The target is the core-binding (CB) domain-containing protein of Aphanomyces astaci.

Target sequence: MAPATILQRQDTSLEDIIDSCLADSTKERYESGLRQIIKWIHVTGGTHLLKDDGTVDLRVFQYDNFVQFIVWVYQHTPVKVGTMSGYRAALRWYYKLEDVAMPVEYEI

Starting antibody Fv, numbered sequentially along each chain: VH: EVQLVQSGAEVKKPGSSVKVSCKASGYSFDYSVINWVRQAPGQGLEWMGEISLLFDKTFYAQKFQGRVTITADKSTSTAYMELSSLRSEDTAVYYCARRDSSVDNYGAMNYWGQGTTVTVSS VL: DIQMTQSPSSLSASVGDRVTITCRISENVDEYTAWYQQKPGKAPKLLIYAADNLADGVPSRFSGSGSGTDFTLTISSLQPEDFATYYCQHSYTLPKTFGQGTKLEIK

Folding the sequences together gives this model.
């Protein structure tokens, strides 16, 4: 059984190229959304929500903190900064990346 | 604008406590982070701690842990710093400072009180 | 605690000189740094935030650069009002710490 011919051909299909471009664009949006959350943490003095390396500590960051962030964005930033669903998707990606179970409160 | 007005100068004996007030005006206090910074005569700036009004959290530099208490009263838009067990080396000017609420600020302190001189002498 | 070391600790310069003050930080702080100017008897004044952004009302002869662990404040053409003490500061984590200061004197 040598199905390695498909992998070893190194051919990149048009679909693989499109998926890679979409994945990179989506990843950039998620990273930008997380960066906005981290900036908010520093502005509001929420550094207890960060790990020592400056990333969000998902064991401390709760749904209530996410709601606080969204309210703050609505009150203090231009309309085009981002949406609740976009920021939720960024956090879902980050929970998966960190292998942490995402709290069910986010599904509401 | 934002204005931070501090309580007046104080002369204290060693072993006593001092409580400095910092009244904010011209901006929403409830999203503020109020920092306390001191400067001994001829010395540099020393961060003592802060209070985040959004999170109701205080943070203290290790050097002051156990001697400093930072509080705030949202109804009067006033922050307080109390330093206990005063010694002569606590003689300094004490500043309150806060930052602009802009995310682009990265927590820099662009609004400062006028300073409160605390002199500790026997 | 993150340690911040300014260089030089003092310097003498003439009006019109280009001055560079550096801040070396013991850990990576991304762009979470600020520079302050302080004149005797006055509260500090914010000059630069987020490593390289000029605060409102600060003359364009002031500039900041750097990221991570090495940061620089530059005054392109020194003016009489620029003789003061300068502090770097990080706000990446707590405690927020200041550099020891750089005293800039005439001559």
């Amino acid at each position: 059984m040598a199905p390695a011919t498909i992998l070893q051909r190194q051919d990149t299909s048009l679909e693989d190229i499109i998926d890679s471009c979409l994945a990179d664009s989506t990843k950039e949006r998620y990273e930008s959304g997380l960066r906005q959350i981290i900036k908010w943490i520093h502005v509001t003095g929420g550094t207890h929500l960060l790990k020592d390396d400056g990333t969000v500590d998902l064991r401390v960051f709760q749904y209530d903190n996410f709601v606080q962030f969204i309210v703050w964005v609505y009150q203090h930033t231009p309309v085009k900064v981002g949406t609740m669903s976009g920021y939720r998707a960024a956090l879902r990606w980050y929970y998966k990346l960190e292998d942490v179970a995402m709290p069910v409160e986010y599904e509401i | 604008e934002v204005q931070l007005v501090q309580s007046g100068a104080e002369v204290k004996k060693p072993g006593s406590s001092v409580k400095v007030s910092c009244k904010a005006s011209g901006y929403s206090f409830d999203y503020s982070v109020i920092n306390w910074v001191r400067q001994a005569p001829g010395q540099g700036l020393e961060w003592m701690g802060e209070i985040s009004l959004l999170f109701d959290k205080t943070f203290y530099a290790q050097k002051f842990q156990g001697r400093v208490t930072i509080t705030a009263d949202k109804s009067t838009s006033t922050a307080y710093m109390e330093l206990s067990s005063l010694r002569s080396e606590d003689t300094a000017v004490y500043y309150c400072a806060r930052r602009d609420s802009s995310v682009d600020n990265y927590g820099a302190m662009n609004y400062w009180g006028q300073g409160t001189t605390v002199t500790v002498s026997s | 605690d993150i340690q911040m070391t300014q260089s030089p600790s003092s310097l003498s310069a003439s009006v019109g000189d280009r001055v560079t003050i550096t801040c070396r930080i013991s850990e990576n702080v991304d762009e979470y740094t600020a520079w302050y100017q302080q004149k005797p008897g006055k509260a500090p004044k914010l000059l630069i935030y987020a490593a390289d952004n000029l605060a409102d009302g600060v003359p364009s002869r002031f500039s900041g650069s750097g990221s991570g662990t090495d940061f620089t404040l530059t005054i392109s053409s020194l003016q009489p009002e620029d003789f003061a003490t300068y502090y770097c500061q990080h706000s990446y984590t707590l405690p927020k710490t200041f550099g020891q200061g750089t005293k800039l004197e005439i001559k």

Every structure and change in binding described here is computed, not measured.

## Heavy 103 and light 92

Heavy Val103 rests against target Lys39, Val43 and Trp72, while light Tyr92 lies on target Asp53 and Gly54, hydrogen-bonding to the Asp53 backbone. Are heavy Val103→Leu and light Tyr92→Phe together affinity-enhancing, reducing or neutral?

Enhancing, by prediction, and this variant becomes the incumbent, the design to beat. Leu103 trades Val43 for Trp40, and Phe92 keeps its packing without the hydrogen bond. Leucine's longer reach may suit the tryptophans, but either edit could be responsible.

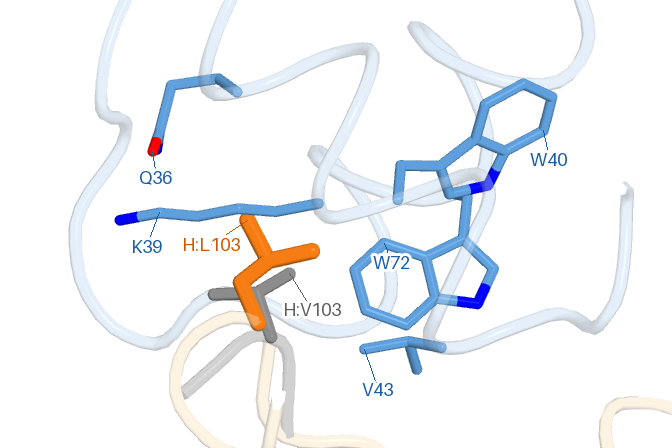
Heavy Val103→Leu near target Lys39, Trp40, Val43 and Trp72, with the old side chain gray, the new one orange and the target blue. The close-ups each come from a single predicted structure, whose polar contacts are dashed; the text counts only contacts that most of the models share.

## Heavy 33

Heavy Val33 sits against target Thr44. Is binding lost with Val33→Lys?

Yes, predicted binding falls sharply. The variant has no reliably modelled pose, though a long, charged side chain plausibly fits poorly here.

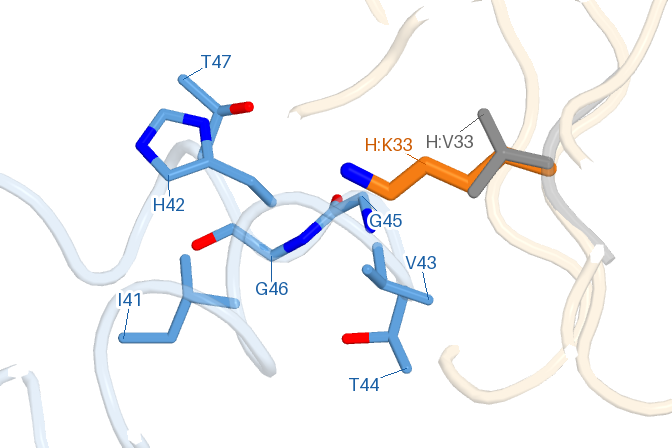
Heavy Val33→Lys, overlaid on the earlier pose, near target Val43, Thr44 and Gly45.

## Light 93

Light Thr93 only grazes target Asp52. Say we make Thr93→Lys: gain, loss or no real change?

A predicted gain, and the edit is carried forward. Lys93 forms a salt bridge with Asp52, probably because it has both the length and the positive charge that threonine lacks.

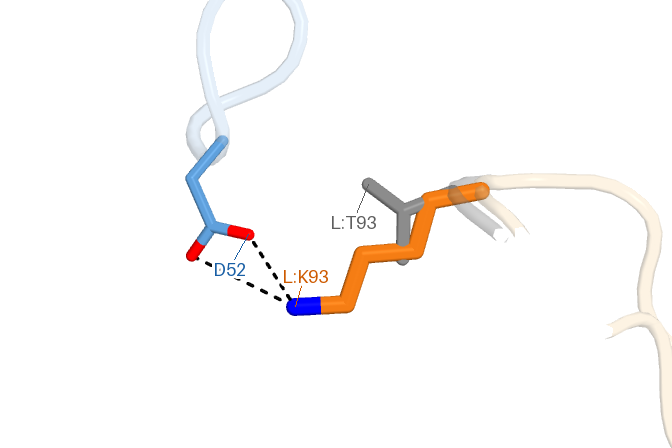
Light Thr93→Lys beside target Asp52.

## Heavy 55 and 103

Heavy Phe55 covers target Trp40, Thr44, Gly45, Gly46, His48 and Leu49; heavy Leu103 meets Lys39, Trp40 and Trp72. Should Phe55→Tyr with Leu103→Phe be avoided?

Yes, modelled binding drops. Tyr55 keeps its contacts and hydrogen-bonds to Thr44, while Phe103 leaves Lys39 and reaches target Phe69 and Val73. Heavy Tyr106 also gains a hydrogen bond to Lys39. These contacts don't explain the loss.

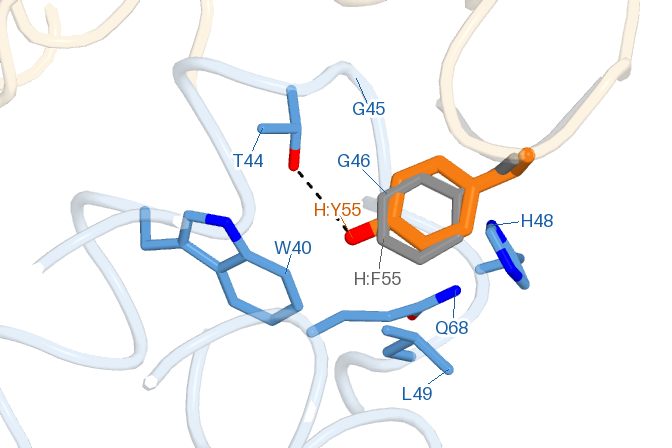
Heavy Phe55→Tyr among target Trp40, Thr44, His48 and Leu49.

## Heavy 107 and light 94

Heavy Gly107 skims target His42 and Val43, and light Leu94 leans on target Thr47. How would you categorise Gly107→Arg with Leu94→Met?

Strongly affinity-reducing, in the prediction. Arg107 finds no lasting contact, and Met94 only brushes Thr47. Light Ser91 loses its backbone hydrogen bond to His42, and light Lys93 its salt bridge, suggesting that the light chain is unseated by one or both edits.

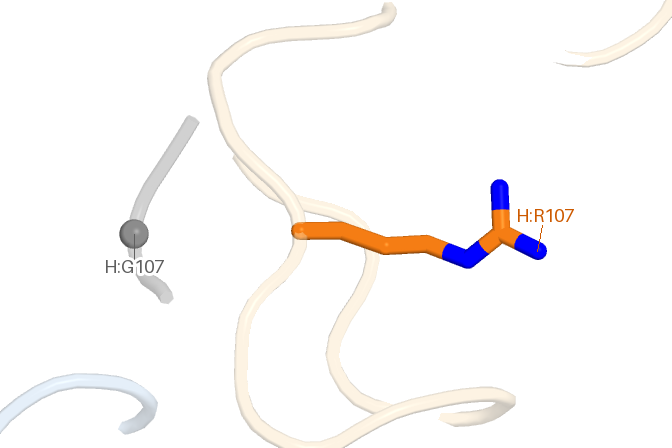
Heavy Gly107→Arg, with the old binder overlaid on the new pose and no target residue near enough to draw.

## Heavy 31

In the incumbent, heavy Tyr31 lies against target His76. Is binding lost with Tyr31→Phe?

No, it is predicted to hold, and the incumbent stays. Phe31 touches target Trp72 as well as His76, and the hydroxyl appears dispensable.

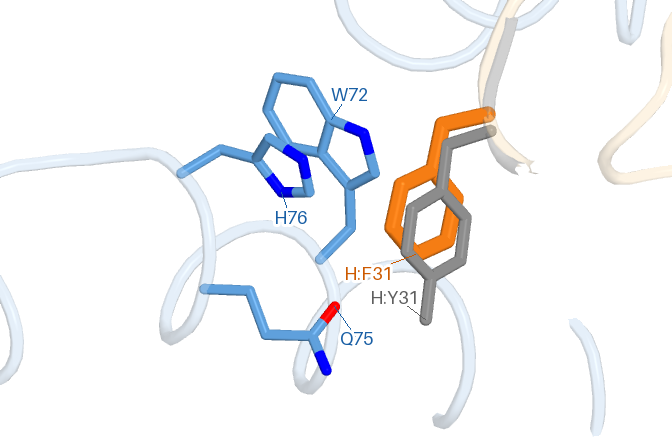
Heavy Tyr31→Phe near target Trp72, Gln75 and His76.

## Heavy 101

Heavy Ser101 contacts target Trp72. Does Ser101→Lys bring gain, loss or no real change?

No real change is predicted, so serine remains. Lys101 extends to target His76 too, but forms no salt bridge, which may be why lysine earns nothing here.

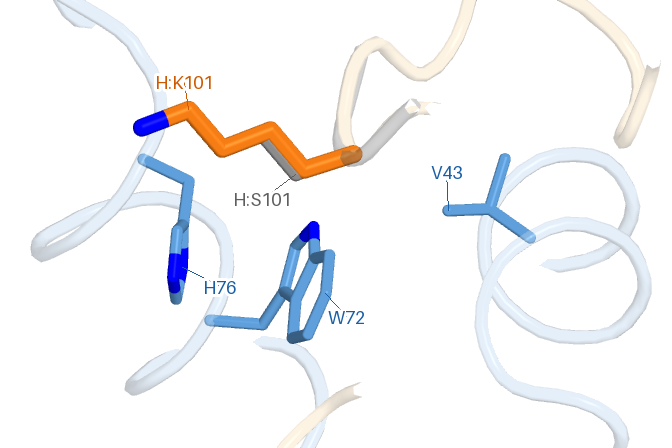
Heavy Ser101→Lys near target Trp72 and His76.

## Heavy 52 and 54

Heavy Ser52 hydrogen-bonds to the target Thr44 backbone and rests on Gly45; heavy Leu54 nestles against target Trp40 and Thr44. Should Ser52→Thr with Leu54→Ile be avoided?

Yes, computed binding declines. Thr52 keeps serine's contacts, but Ile54 loses Trp40. Elsewhere, heavy Phe59 meets target His48, and light Glu27 comes close to the like-charged target Asp52. Lost packing and repulsion could both contribute.

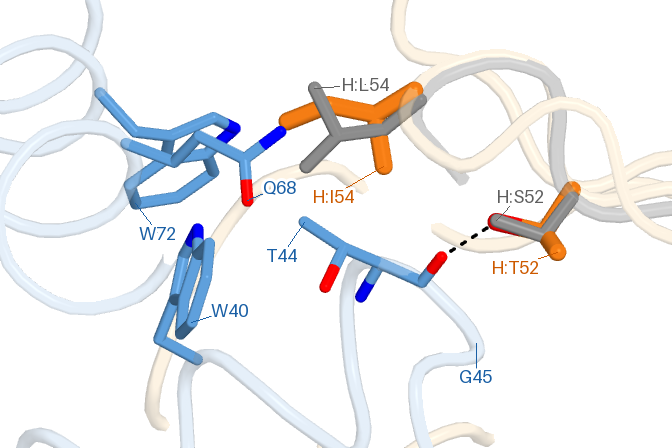
Heavy Ser52→Thr and Leu54→Ile near target Trp40, Thr44 and Gly45.

## Heavy 31 and 99

Heavy Tyr31 touches target His76, and heavy Arg99 hydrogen-bonds to the target His42 backbone. Is Tyr31→His with Arg99→Leu enhancing, reducing or neutral?

Predicted affinity is enhanced, giving a new incumbent. His31 only grazes target Trp72, Gln75 and His76, while Leu99 and heavy Asn105 now pack against target Val43. Covering that hydrophobic side chain may outweigh the lost hydrogen bond, though neither edit is tested alone.

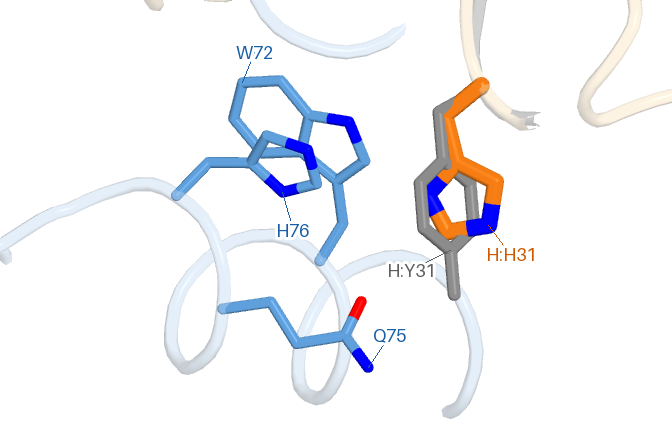
Heavy Tyr31→His near target Trp72, Gln75 and His76.

## Heavy 103

Heavy Leu103 contacts target Lys39, Trp40 and Trp72. Is binding lost with Leu103→Asp?

Yes, predicted binding weakens. Asp103 keeps only Trp72, with no salt bridge to Lys39, and heavy Asn105 slips off target Val43. A short, charged group probably suits this aromatic patch poorly.

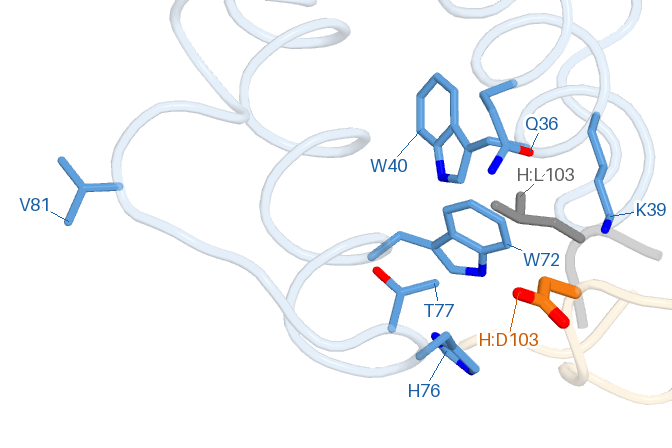
Heavy Leu103→Asp near target Lys39, Trp40 and Trp72.

## Heavy 105

Heavy Asn105 rests on target Val43. Say we make Asn105→Gly: gain, loss or no real change?

No real change in modelled binding, and asparagine stays. Gly105 makes no persistent contact, so that packing seems to contribute little.

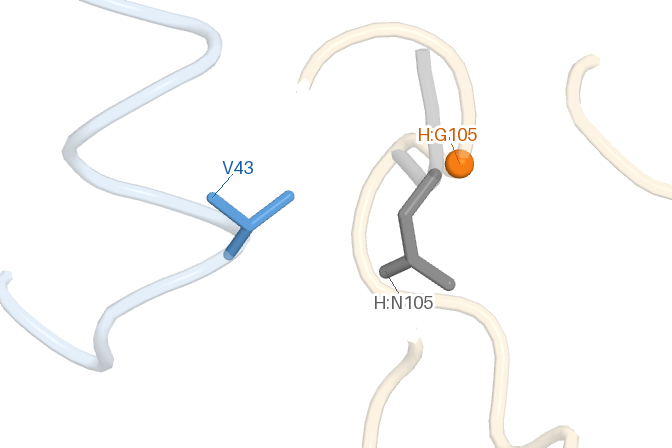
Heavy Asn105→Gly beside target Val43.

## Heavy 102 and 107

Heavy Ser102 brushes target Val43 and Trp72, and heavy Gly107 brushes target His42. Should Ser102→Ala with Gly107→Ile be avoided?

Yes, binding is expected to drop. Ala102 loses touch, and Ile107 only skims target Lys39, His42 and Val43. Heavy Leu103 swaps target Trp40 for Thr77, heavy Asn105 leaves Val43, and light Lys93's salt bridge breaks. Both variants that replace Gly107 lose that bridge, hinting that bulk there disturbs the fit, but each carries another edit.

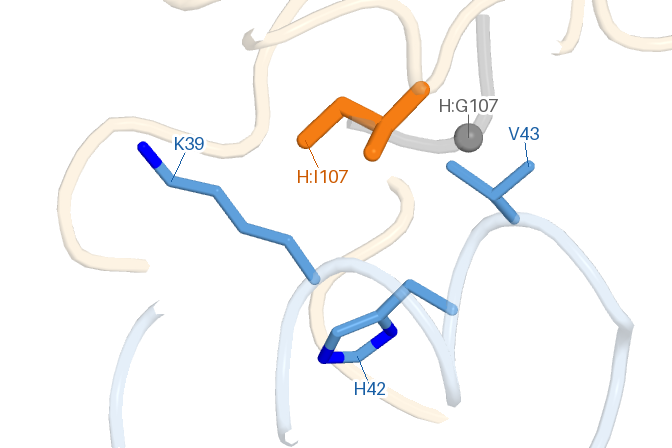
Heavy Gly107→Ile near target Lys39, His42 and Val43.

## Heavy 102

Heavy Ser102 sits loosely by target Val43 and Trp72. How would you categorise Ser102→Asp?

Affinity-neutral, as computed, so the incumbent stands. Asp102 is just as loosely engaged, probably leaving its charge in water.

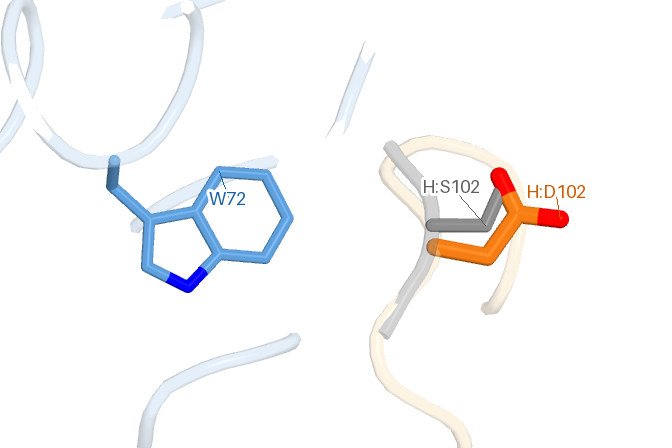
Heavy Ser102→Asp near target Trp72.

## Heavy 99

Heavy Leu99 packs against target Val43. Is binding lost with Leu99→Ile?

No, predicted binding is preserved, and leucine is kept. Ile99 makes the same contact, suggesting that hydrophobic character matters more here than branching.

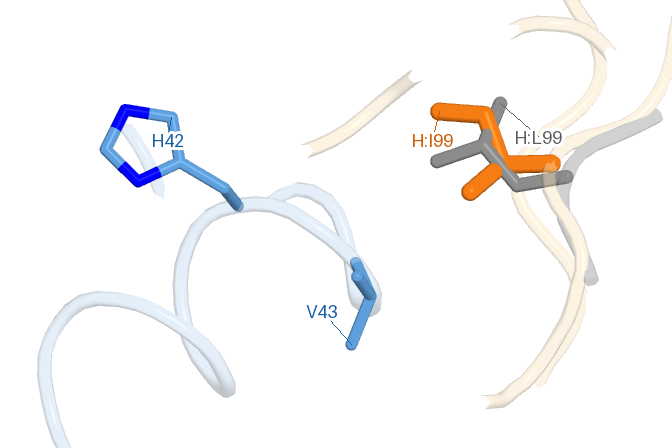
Heavy Leu99→Ile near target His42 and Val43.

## Heavy 27 and 52

Heavy Tyr27 grazes target His76; heavy Ser52 bonds to the target Thr44 backbone and touches Gly45. Do Tyr27→Phe and Ser52→Asn bring gain, loss or no real change?

A large predicted loss. Phe27 loses contact, while Asn52 hydrogen-bonds to the backbones of Thr44 and Gly45. Heavy Phe59 gains target His48, but heavy Val33, Phe55 and Leu103 lose Thr44, Gly45 and Trp40 respectively. The larger asparagine may push its neighbours away, though the edit at 27 could share the blame.

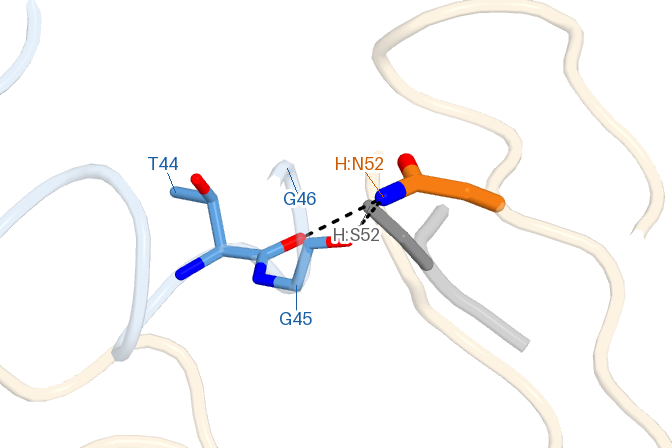
Heavy Ser52→Asn near target Thr44, Gly45 and Gly46.

## Heavy 99 and light 93

Heavy Leu99 covers target Val43, and light Lys93 pairs with target Asp52. Should Leu99→Gln with Lys93→Thr be avoided?

Yes, computed binding falls. Gln99 hydrogen-bonds to the target His42 backbone, but neither it nor heavy Asn105 packs on Val43, and Thr93 scarcely reaches Asp52. Giving up the salt bridge, which helped on its own, probably explains at least part of the loss.

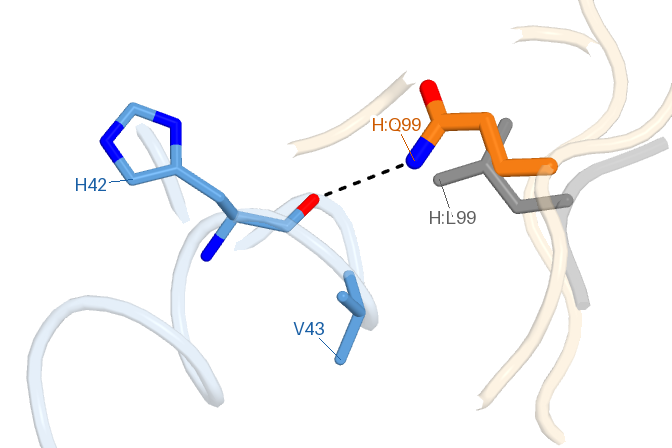
Heavy Leu99→Gln near target His42 and Val43.

## What the target wants

The best design carries heavy Tyr31→His, Arg99→Leu and Val103→Leu, plus light Tyr92→Phe and Thr93→Lys. It is predicted to bind far better than the start, with a confidently modelled interface.

Final sequence: VH: EVQLVQSGAEVKKPGSSVKVSCKASGYSFDHSVINWVRQAPGQGLEWMGEISLLFDKTFYAQKFQGRVTITADKSTSTAYMELSSLRSEDTAVYYCARLDSSLDNYGAMNYWGQGTTVTVSS VL: DIQMTQSPSSLSASVGDRVTITCRISENVDEYTAWYQQKPGKAPKLLIYAADNLADGVPSRFSGSGSGTDFTLTISSLQPEDFATYYCQHSFKLPKTFGQGTKLEIK

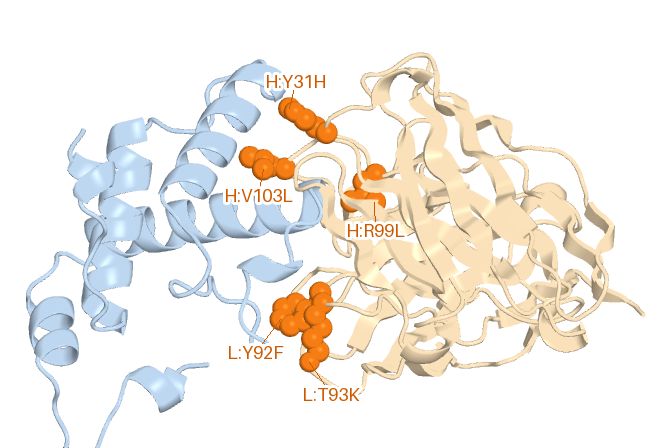
The final complex, with the target pale blue, the binder pale orange and the changed side chains as orange spheres.

The predictions favor hydrophobic cover for target Trp40, Val43, Thr44 and Trp72, supplied by heavy Val33, Leu54, Phe55, Leu103 and leucine or isoleucine at 99. The clearest single gain is light Lys93 opposite target Asp52. Around this core, heavy Ser52 bonds to the target Thr44 backbone, heavy Tyr106 holds Lys39, light Tyr32 and Ser91 meet His42, and light Phe92 and Leu94 rest on Asp53–Gly54 and Thr47. Heavy 31, 101, 102 and 105 appear more forgiving.

They disfavor lysine at heavy 33 and aspartate at heavy 103 and, on the weaker evidence of paired edits, anything larger than heavy Ser52 or Gly107. Extra hydrogen bonds do not reliably improve predicted binding, especially where hydrophobic packing is given up.